The target is archaeal translation initiation factor 1A.

Target sequence: MVMPGDGQLFGKVIKLVGGDNIIVKCTDGKVRTCRIRGKIKRRMWIRDNDLVLIAPWDFQSDKADIIWRYIAAHAEKIKQDGHLTGLEV

Starting antibody Fv, numbered sequentially along each chain: VH: EVQLQQSGAELVKPGASVKLSCTASGFSLEYLTVHWVKQRPEQGLEWIGRISTYFGSTKYDPKFQGKATITADTSSNSAYLQLSSLTSEDTAVYYCSRMVVRSDDDYWGQGTLVTVSA VL: DIQMTQSPSSLSASLGGKVTITCKASQDIYKYLAWYQHKPGKGPRLLIHYASSLQPGIPSRFSGSGSGRDYSFSISNLEPEDIATYYCLQGRPDYTFGGGTKLEIK

Modelled complex:
């Protein structure tokens, strides 16, 4: 099960919006405009309420890349282990 | 300017209920979490609970289940704390807060004094 | 259901000195812990988030450290304005404040 590295956060998808943008609430309590990272874009299918792994942009921290999507079983375990502090889902 | 503005002081009778408000200005509560905290001079700070407004979820410390009810209204950009069956133990200052232990993004309202007196 | 034990409950120290306050959790809290300063008549003030990350505008004489269940908070070069009560707050995922430490300066 993939876990966050340095600077990475869990997030929950709020909604998909135009221009391939995805609004995500993150475990630091912030809401970011995200896009699926280009080299993995075709391997991900993102829906509302999915748990994702995000990497905020260094120079524009209100934006991030989505770098992973969790299946429901993994998302539930991450929640039960207490790793979704700041997201409060 | 970012601000959480709380409703004014309350003087209430034992057995009654009171509803406190917390209104955000300069930002939206729609996707945020609002926490409520009780402060008594002799007993320190106690986390009451929180509401995640978009996801609609609430959570309470077990000591406040049945005592406290937290709601939110995104159209008025406000969160509320209702306290029921008031006793002298409920006399305290109550804070609303946008606190996240993992982030520097932290704001507190000014506090609302509730005094329960016969 | 995580309990937080904060020590000591009070302490007295000299100006220019150093103090250390500890919080111990009943379970691993993965650094999901913050340190707050509280003065009478004011709301709580966040000093440190994520166990060790200093808030903007807070002097570097405040510091935090720890992992797992064991966390420490220190103030060096104590100043008169540091008279306050200090709290840890854990957030895995249900929030719990420590019992507080009342700091006095002689």
């Amino acid at each position: 099960m993939v876990m966050p590295g340095d600077g990475q956060l869990f997030g929950k998808v709020i909604k998909l919006v135009g221009g391939d943008n995805i609004i995500v609430k993150c475990t630091d309590g912030k809401v970011r405009t995200c896009r699926i990272r280009g080299k993995i874009k075709r391997r991900m299918w993102i829906r509302d309420n999915d748990l994702v792994l995000i990497a905020p942009w260094d120079f524009q921290s209100d934006k991030a890349d989505i770098i992973w999507r969790y299946i429901a079983a993994h998302a539930e375990k991450i929640k039960q282990d207490g790793h979704l502090t700041g997201l409060e889902v | 300017e970012v601000q959480l503005q709380q409703s004014g002081a309350e003087l209430v009778k034992p057995g009654a209920s009171v509803k406190l408000s917390c209104t955000a200005s300069g930002f939206s509560l729609e996707y945020l979490t609002v926490h409520w905290v009780k402060q008594r001079p002799e007993q320190g700070l106690e986390w009451i609970g929180r509401i995640s407004t978009y996801f609609g979820s609430t959570k309470y410390d077990p000591k406040f289940q049945g005592k406290a009810t937290i709601t939110a209204d995104t159209s008025s950009n406000s969160a509320y704390l209702q306290l029921s069956s008031l006793t002298s133990e409920d006399t305290a200052v109550y804070y609303c807060s946008r606190m996240v232990v993992r982030s520097d993004d932290d704001y507190w309202g000014q506090g609302t004094l509730v005094t329960v007196s016969a | 259901d995580i309990q937080m034990t904060q020590s000591p409950s009070s302490l007295s120290a000299s100006l220019g000195g150093k103090v250390t306050i500890t919080c111990k959790a009943s379970q691993d809290i993965y650094k999901y812990l913050a340190w707050y300063q509280h003065k009478p008549g004011k709301g709580p003030r966040l000093l440190i988030h994520y166990a060790s990350s200093l808030q903007p505008g807070i002097p570097s004489r405040f510091s935090g450290s720890g992992s797992g269940r064991d966390y420490s908070f220190s103030i060096s070069n104590l100043e008169p304005e540091d008279i306050a009560t200090y709290y840890c707050l854990q957030g895995r995922p249900d929030y719990t404040f420590g019992g507080g430490t009342k700091l006095e300066i002689k």

All structures and binding outcomes here are computed predictions, not measurements.

## Variant 1

Aspartate goes in place of heavy Ser57, which hydrogen-bonds to the target's Glu88 backbone, and lysine in place of heavy Arg102, which rests on target Thr85. Leucine replaces light Arg92, which touches target Gly82 and bonds to the Asp81 backbone.

The current lead, the starting design, is predicted to remain much the better binder. The variant has no reliable pose, and no single replacement can be blamed.

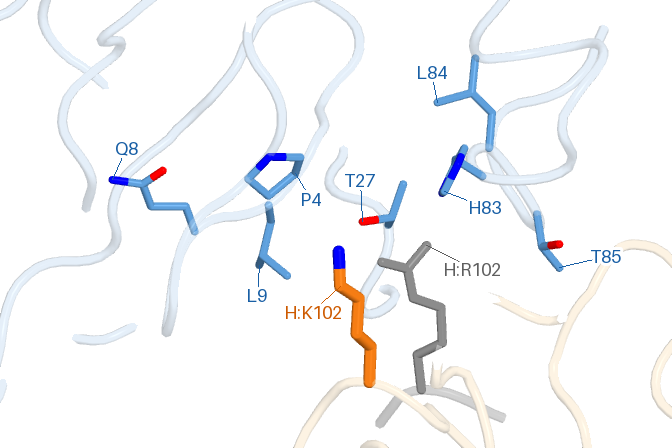
Lysine in place of heavy Arg102 near target Thr27 and Thr85, with the old side chain gray, the new orange and target residues blue. These views use one predicted model apiece and draw its polar contacts as dashes; the description keeps to bonds found in a majority of the models.

## Variant 2

Glycine replaces heavy Arg102, beside target Thr85. Lysine replaces light Tyr32, which lies against target His83 and Thr85 and hydrogen-bonds to His83.

This probably impairs binding severely. The pose is uncertain, but both replacements plausibly strip packing from Thr85.

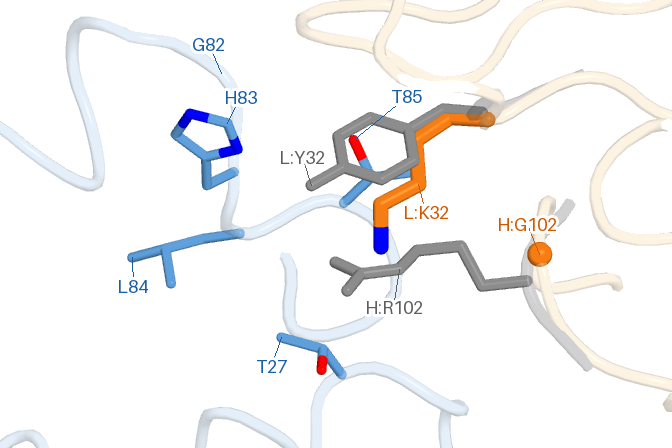
Glycine for heavy Arg102 and lysine for light Tyr32, overlaid on the earlier pose near target His83 and Thr85.

## Variant 3

Valine replaces heavy Ser52, which touches target Glu88. Glycine replaces light Arg92, the partner of target Asp81 and Gly82.

The variant is modelled as a badly compromised binder, without a settled pose. Branched valine may crowd its site, or glycine may loosen the light loop.

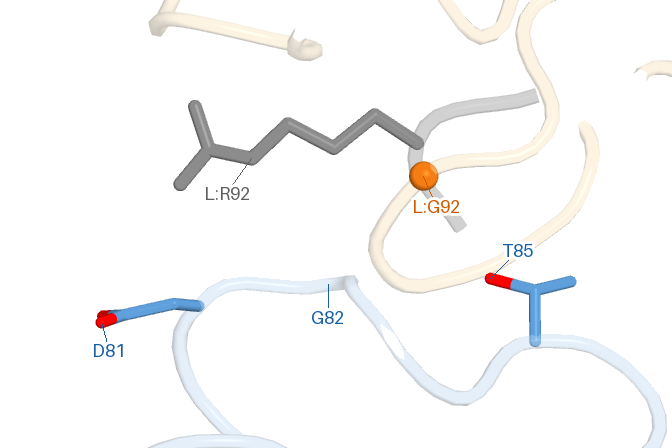
Glycine for light Arg92 near target Asp81 and Gly82.

## Variant 4

Aspartate replaces heavy Leu32, which only grazes target Lys25 and Gly29. Alanine replaces heavy Arg50, against target Glu88, and lysine replaces heavy Arg102, against target Thr85.

Predicted binding is stronger, and all three carry forward. Heavy Asp32 forms a salt bridge with target Lys25, and Ala50 touches target Val89. Heavy Lys102 keeps the Thr85 contact and also packs and hydrogen-bonds with target Thr27.

Heavy Ser52 gains a bond to the target's Val89 backbone, and heavy Phe55 reaches Leu87 and Glu88. Heavy Tyr31 loses target Lys15 and Val31, and heavy Thr33 loses its Lys25 bond. The new charge pair is a plausible contributor, though none of the replacements is isolated.

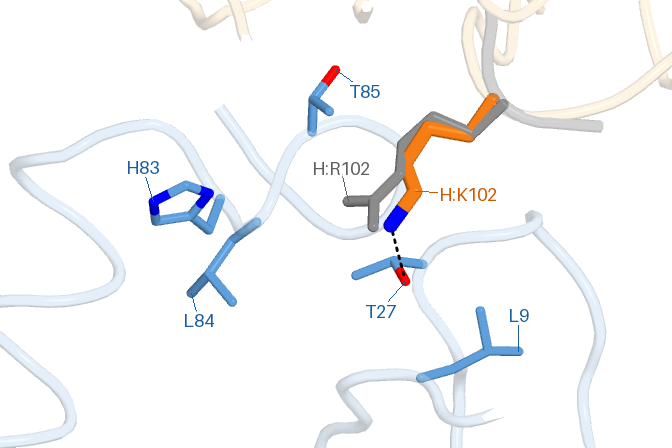
Lysine for heavy Arg102 near target Thr27 and Thr85.

## Variant 5

Glutamate replaces heavy Tyr31, which covers target Ile14 and bonds to Lys25 through its backbone. Phenylalanine replaces heavy Val100, against target Asp28 and Gly29.

The model predicts a steep loss of affinity relative to the current lead and finds no dependable pose. A charge probably suits Ile14 poorly, and a ring may be too large beside Gly29.

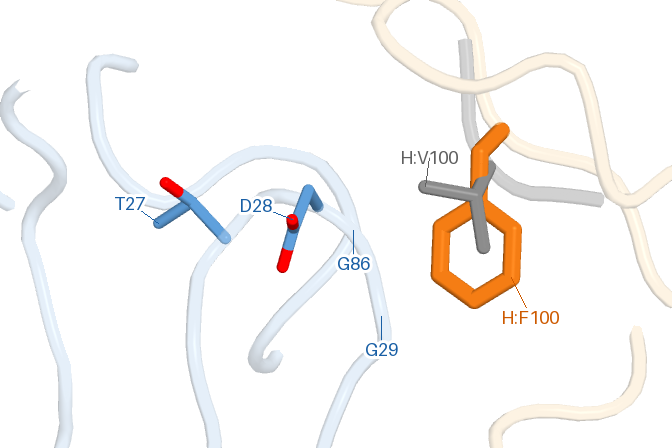
Phenylalanine for heavy Val100 near target Asp28 and Gly29.

## Variant 6

Methionine replaces heavy Ser57, now touching target Val89. Lysine replaces heavy Ser103, which sits on target Asp28 and bonds to its backbone.

Binding is likely far looser than the current lead's, and the pose is unresolved. Either site may lack room for a long side chain, even a lysine offering Asp28 an opposite charge.

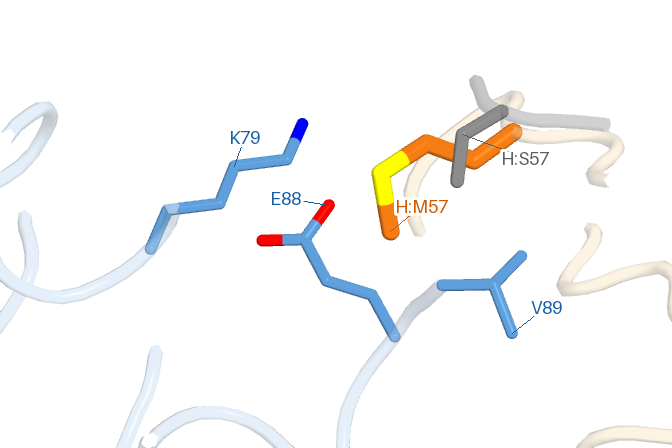
Methionine for heavy Ser57, overlaid on the earlier pose near target Glu88 and Val89.

## Variant 7

Tyrosine replaces heavy Phe55, which nests among target Lys12, Lys25, Leu87 and Glu88. Glycine replaces heavy Lys102, the partner of target Thr27 and Thr85.

The current lead is expected to bind far better. No pose is trustworthy, but both glycine variants at heavy 102 fare badly, suggesting that its side chain matters.

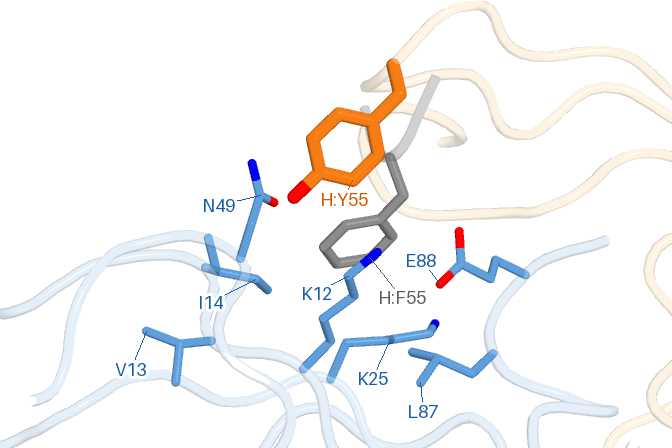
Tyrosine for heavy Phe55, overlaid on the earlier pose near target Lys12, Lys25 and Leu87.

## Variant 8

Serine replaces heavy Tyr31, over target Ile14. Methionine replaces light Arg92, which meets target Asp81 and Gly82.

The pair probably weakens binding sharply, and yields no clear pose. Serine may leave Ile14 uncovered, while methionine lacks arginine's charge and hydrogen-bond donors.

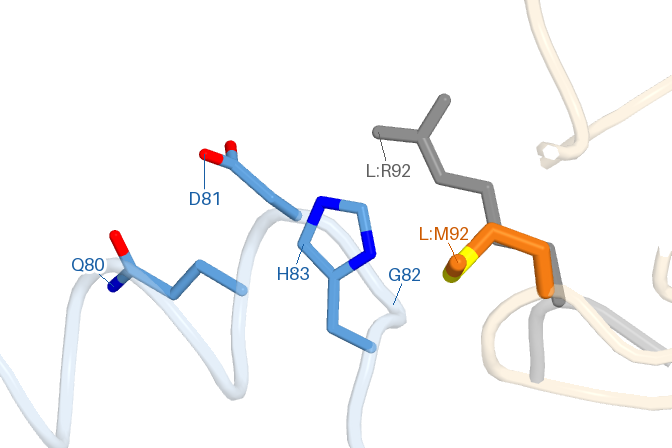
Methionine for light Arg92, overlaid on the earlier pose near target Asp81 and Gly82.

## Variant 9

Methionine again replaces heavy Ser57, beside target Val89. Histidine replaces light Tyr32, which contacts target His83 and Thr85.

This comes out as a much poorer binder in the model, with no firm pose. Histidine may not match tyrosine's reach, although the methionine could be responsible instead.

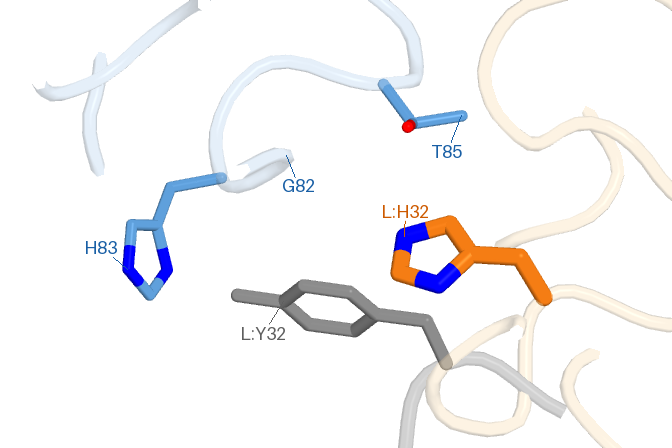
Histidine for light Tyr32 near target His83 and Thr85.

## Variant 10

Tryptophan replaces heavy Ser52, which touches target Glu88 and bonds to the Val89 backbone. Isoleucine replaces light Tyr30, against target His83.

Computed binding is far lower, and the pose is in doubt. As with valine earlier, heavy 52 may not tolerate extra bulk, and His83 may also miss the tyrosine ring.

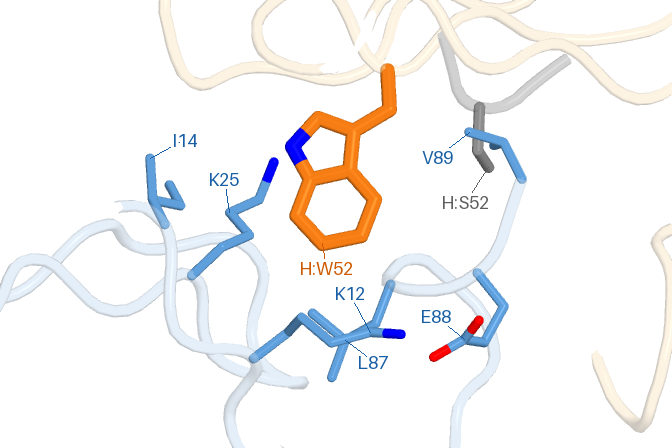
Tryptophan for heavy Ser52 near target Glu88 and Val89.

## Variant 11

Leucine replaces heavy Tyr31, which contacts target Ile14 and Lys25. Valine replaces heavy Thr33, now just brushing target Leu87, Glu88 and Val89.

The binder shows a predicted gain in affinity, and both replacements join the current lead. Heavy Leu31 keeps the Ile14 packing and the backbone bond to Lys25, while heavy Val33 settles against Glu88. Three heavy-chain contacts lapse: Ala50 with target Val89, Phe55 with Lys25, and Val100 with Gly29.

Unlike glutamate or serine, leucine preserves a nonpolar cover for Ile14, and valine may fit the carbon portion of Glu88. Their separate contributions are unknown.

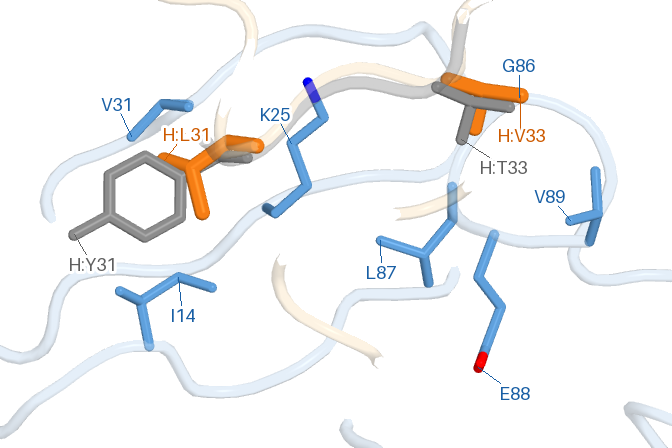
Leucine for heavy Tyr31 and valine for heavy Thr33 near target Ile14, Lys25 and Glu88.

## Variant 12

Arginine replaces heavy Tyr54, which lies on target Ile14 and bonds to its backbone. Threonine replaces light Tyr30, against target His83.

The variant likely binds far more weakly than the current lead. Heavy Arg54 keeps both Ile14 contacts and adds a salt bridge to target Asp48 and a hydrogen bond to Asn49, but light Thr30 makes no lasting contact. Heavy Phe55 trades target Leu87 for Asn49, Val33 picks up Leu87, and Val100 loses Asp28.

The new polar contacts may be too exposed to repay the lost packing, though the contacts do not clearly explain so large a drop.

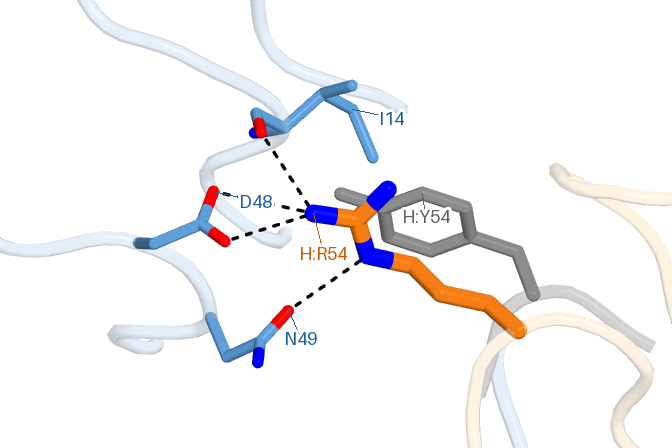
Arginine for heavy Tyr54 near target Ile14, Asp48 and Asn49.

## Variant 13

Arginine replaces heavy Ser52, beside target Glu88 and Val89. Phenylalanine replaces heavy Tyr54, the partner of target Ile14.

The current lead stays far ahead in predicted binding, and the variant has no credible pose. Arginine is another enlargement at heavy 52, and phenylalanine lacks the hydroxyl that presumably bonds to the Ile14 backbone.

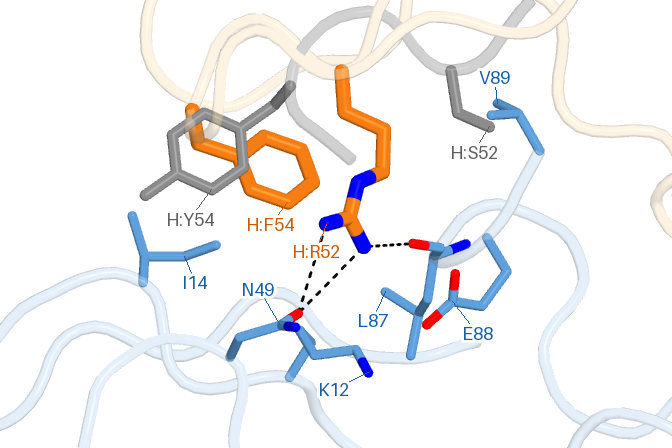
Arginine for heavy Ser52 and phenylalanine for heavy Tyr54 near target Ile14 and Glu88.

## Variant 14

Threonine returns in place of heavy Val33, against target Glu88. Tryptophan replaces heavy Phe55, which touches target Lys12, Ile14, Leu87 and Glu88. Histidine replaces heavy Arg98, which has no stable target contact.

Together they probably impair binding. Heavy Trp55 keeps those neighbors, reaches target Lys25 and hydrogen-bonds to Asn49. However, heavy Thr33 only skims the target, Leu31 loses Ile14, and His98 makes no lasting contact. Weaker packing at heavy 31 and 33 may outweigh the larger ring's gains, or Arg98 may matter for loop shape.

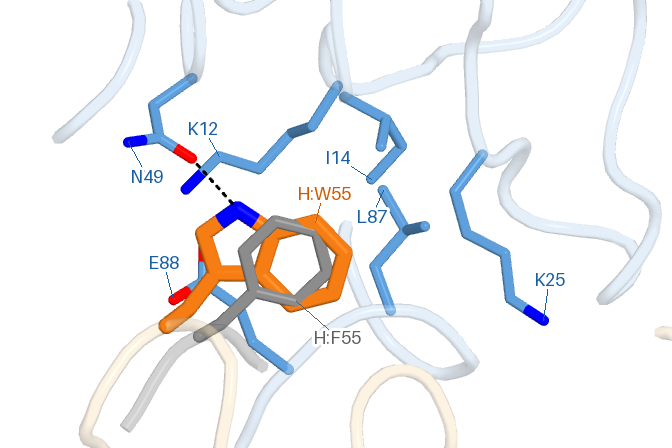
Tryptophan for heavy Phe55 near target Lys12, Lys25 and Asn49.

## Variant 15

Glutamate replaces heavy Val33, against target Glu88, and glycine replaces heavy Ala50, at the fringe of target Val89. Serine replaces light Gly91, whose backbone bonds to target Thr85.

The modelled binder is severely compromised and has no convincing pose. Repulsion between the two glutamates is one possible cause, and crowding at light 91 is another.

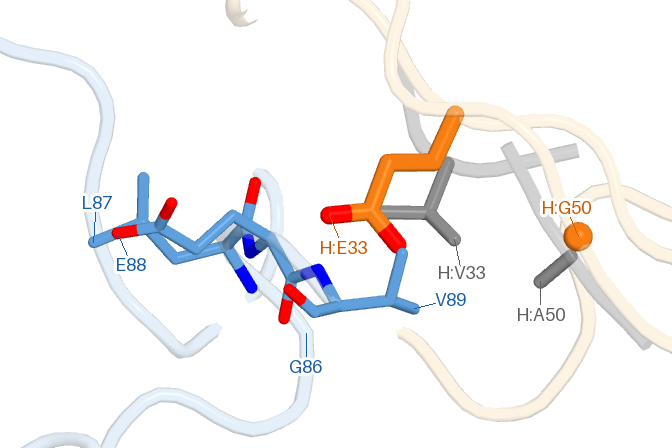
Glutamate for heavy Val33 and glycine for heavy Ala50, overlaid on the earlier pose near target Glu88 and Val89.

## Variant 16

Glycine replaces heavy Ile51, which scarcely meets target Val89. Phenylalanine replaces light Pro93, against target Gly82.

Predicted binding is higher, and both replacements are kept. Light Phe93 spans target Asp81 and Gly82, while heavy Gly51 remains marginal. Heavy Lys102 gains bonds to the target's His83 and Thr85 backbones, and heavy Val100 regains Gly29 but loses Gly86. Heavy Ser52 loses its Glu88 and Val89 contacts.

The ring may suit the backbone left accessible at Gly82, though either replacement could also help by reshaping a loop.

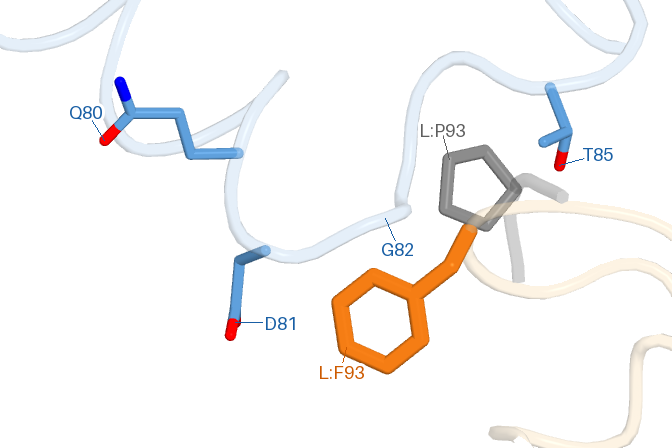
Phenylalanine for light Pro93 near target Asp81 and Gly82.

## What the target wants

Variant 16 is the best design, with a confidently modelled interface and far better predicted binding than the start. It carries heavy Leu31, Asp32, Val33, Ala50, Gly51 and Lys102, plus light Phe93.

Final sequence: VH: EVQLQQSGAELVKPGASVKLSCTASGFSLELDVVHWVKQRPEQGLEWIGAGSTYFGSTKYDPKFQGKATITADTSSNSAYLQLSSLTSEDTAVYYCSRMVVKSDDDYWGQGTLVTVSA VL: DIQMTQSPSSLSASLGGKVTITCKASQDIYKYLAWYQHKPGKGPRLLIHYASSLQPGIPSRFSGSGSGRDYSFSISNLEPEDIATYYCLQGRFDYTFGGGTKLEIK

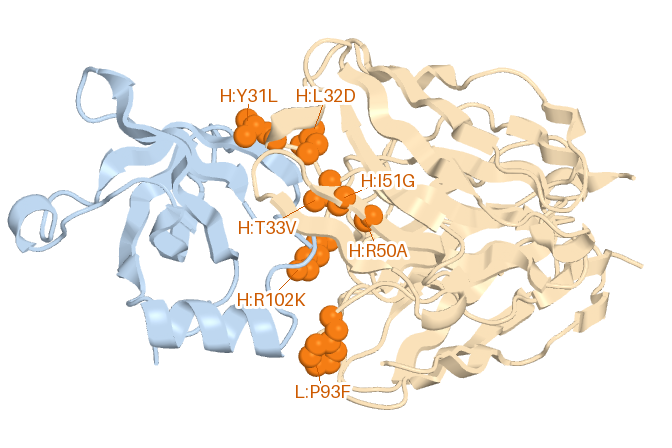
The final complex, with the target pale blue, the binder pale orange and the changed side chains as orange spheres.

Every variant combines replacements, so preferences at single positions are inferences. On the target's strands, the predictions favor nonpolar cover for Ile14 from heavy Leu31 and Tyr54, with phenylalanine at heavy 55 against Lys12. They favor acids facing two target lysines: heavy Asp32 for Lys25 and heavy Asp104 for Lys30. Compact heavy Val100 and Ser103 suit the target's Asp28–Gly29 turn.

Along the target's C-terminal stretch, they favor light Arg92 and Phe93 at Asp81 and Gly82, and light Tyr30 and Tyr32 around His83. Thr85 takes hydrogen bonds from heavy Lys102 and the light Gly91 backbone, light Tyr95 bonds to the Gly86 backbone, and heavy Val33 packs against Glu88 and Val89.

The predictions discourage enlarging heavy 52 or 57, putting acids beside target Glu88, making heavy 31 small or charged, and using glycine at heavy 102. They also discourage giving up light Arg92 or the tyrosines at light 30, light 32 and heavy 54, even when a replacement offers new polar contacts.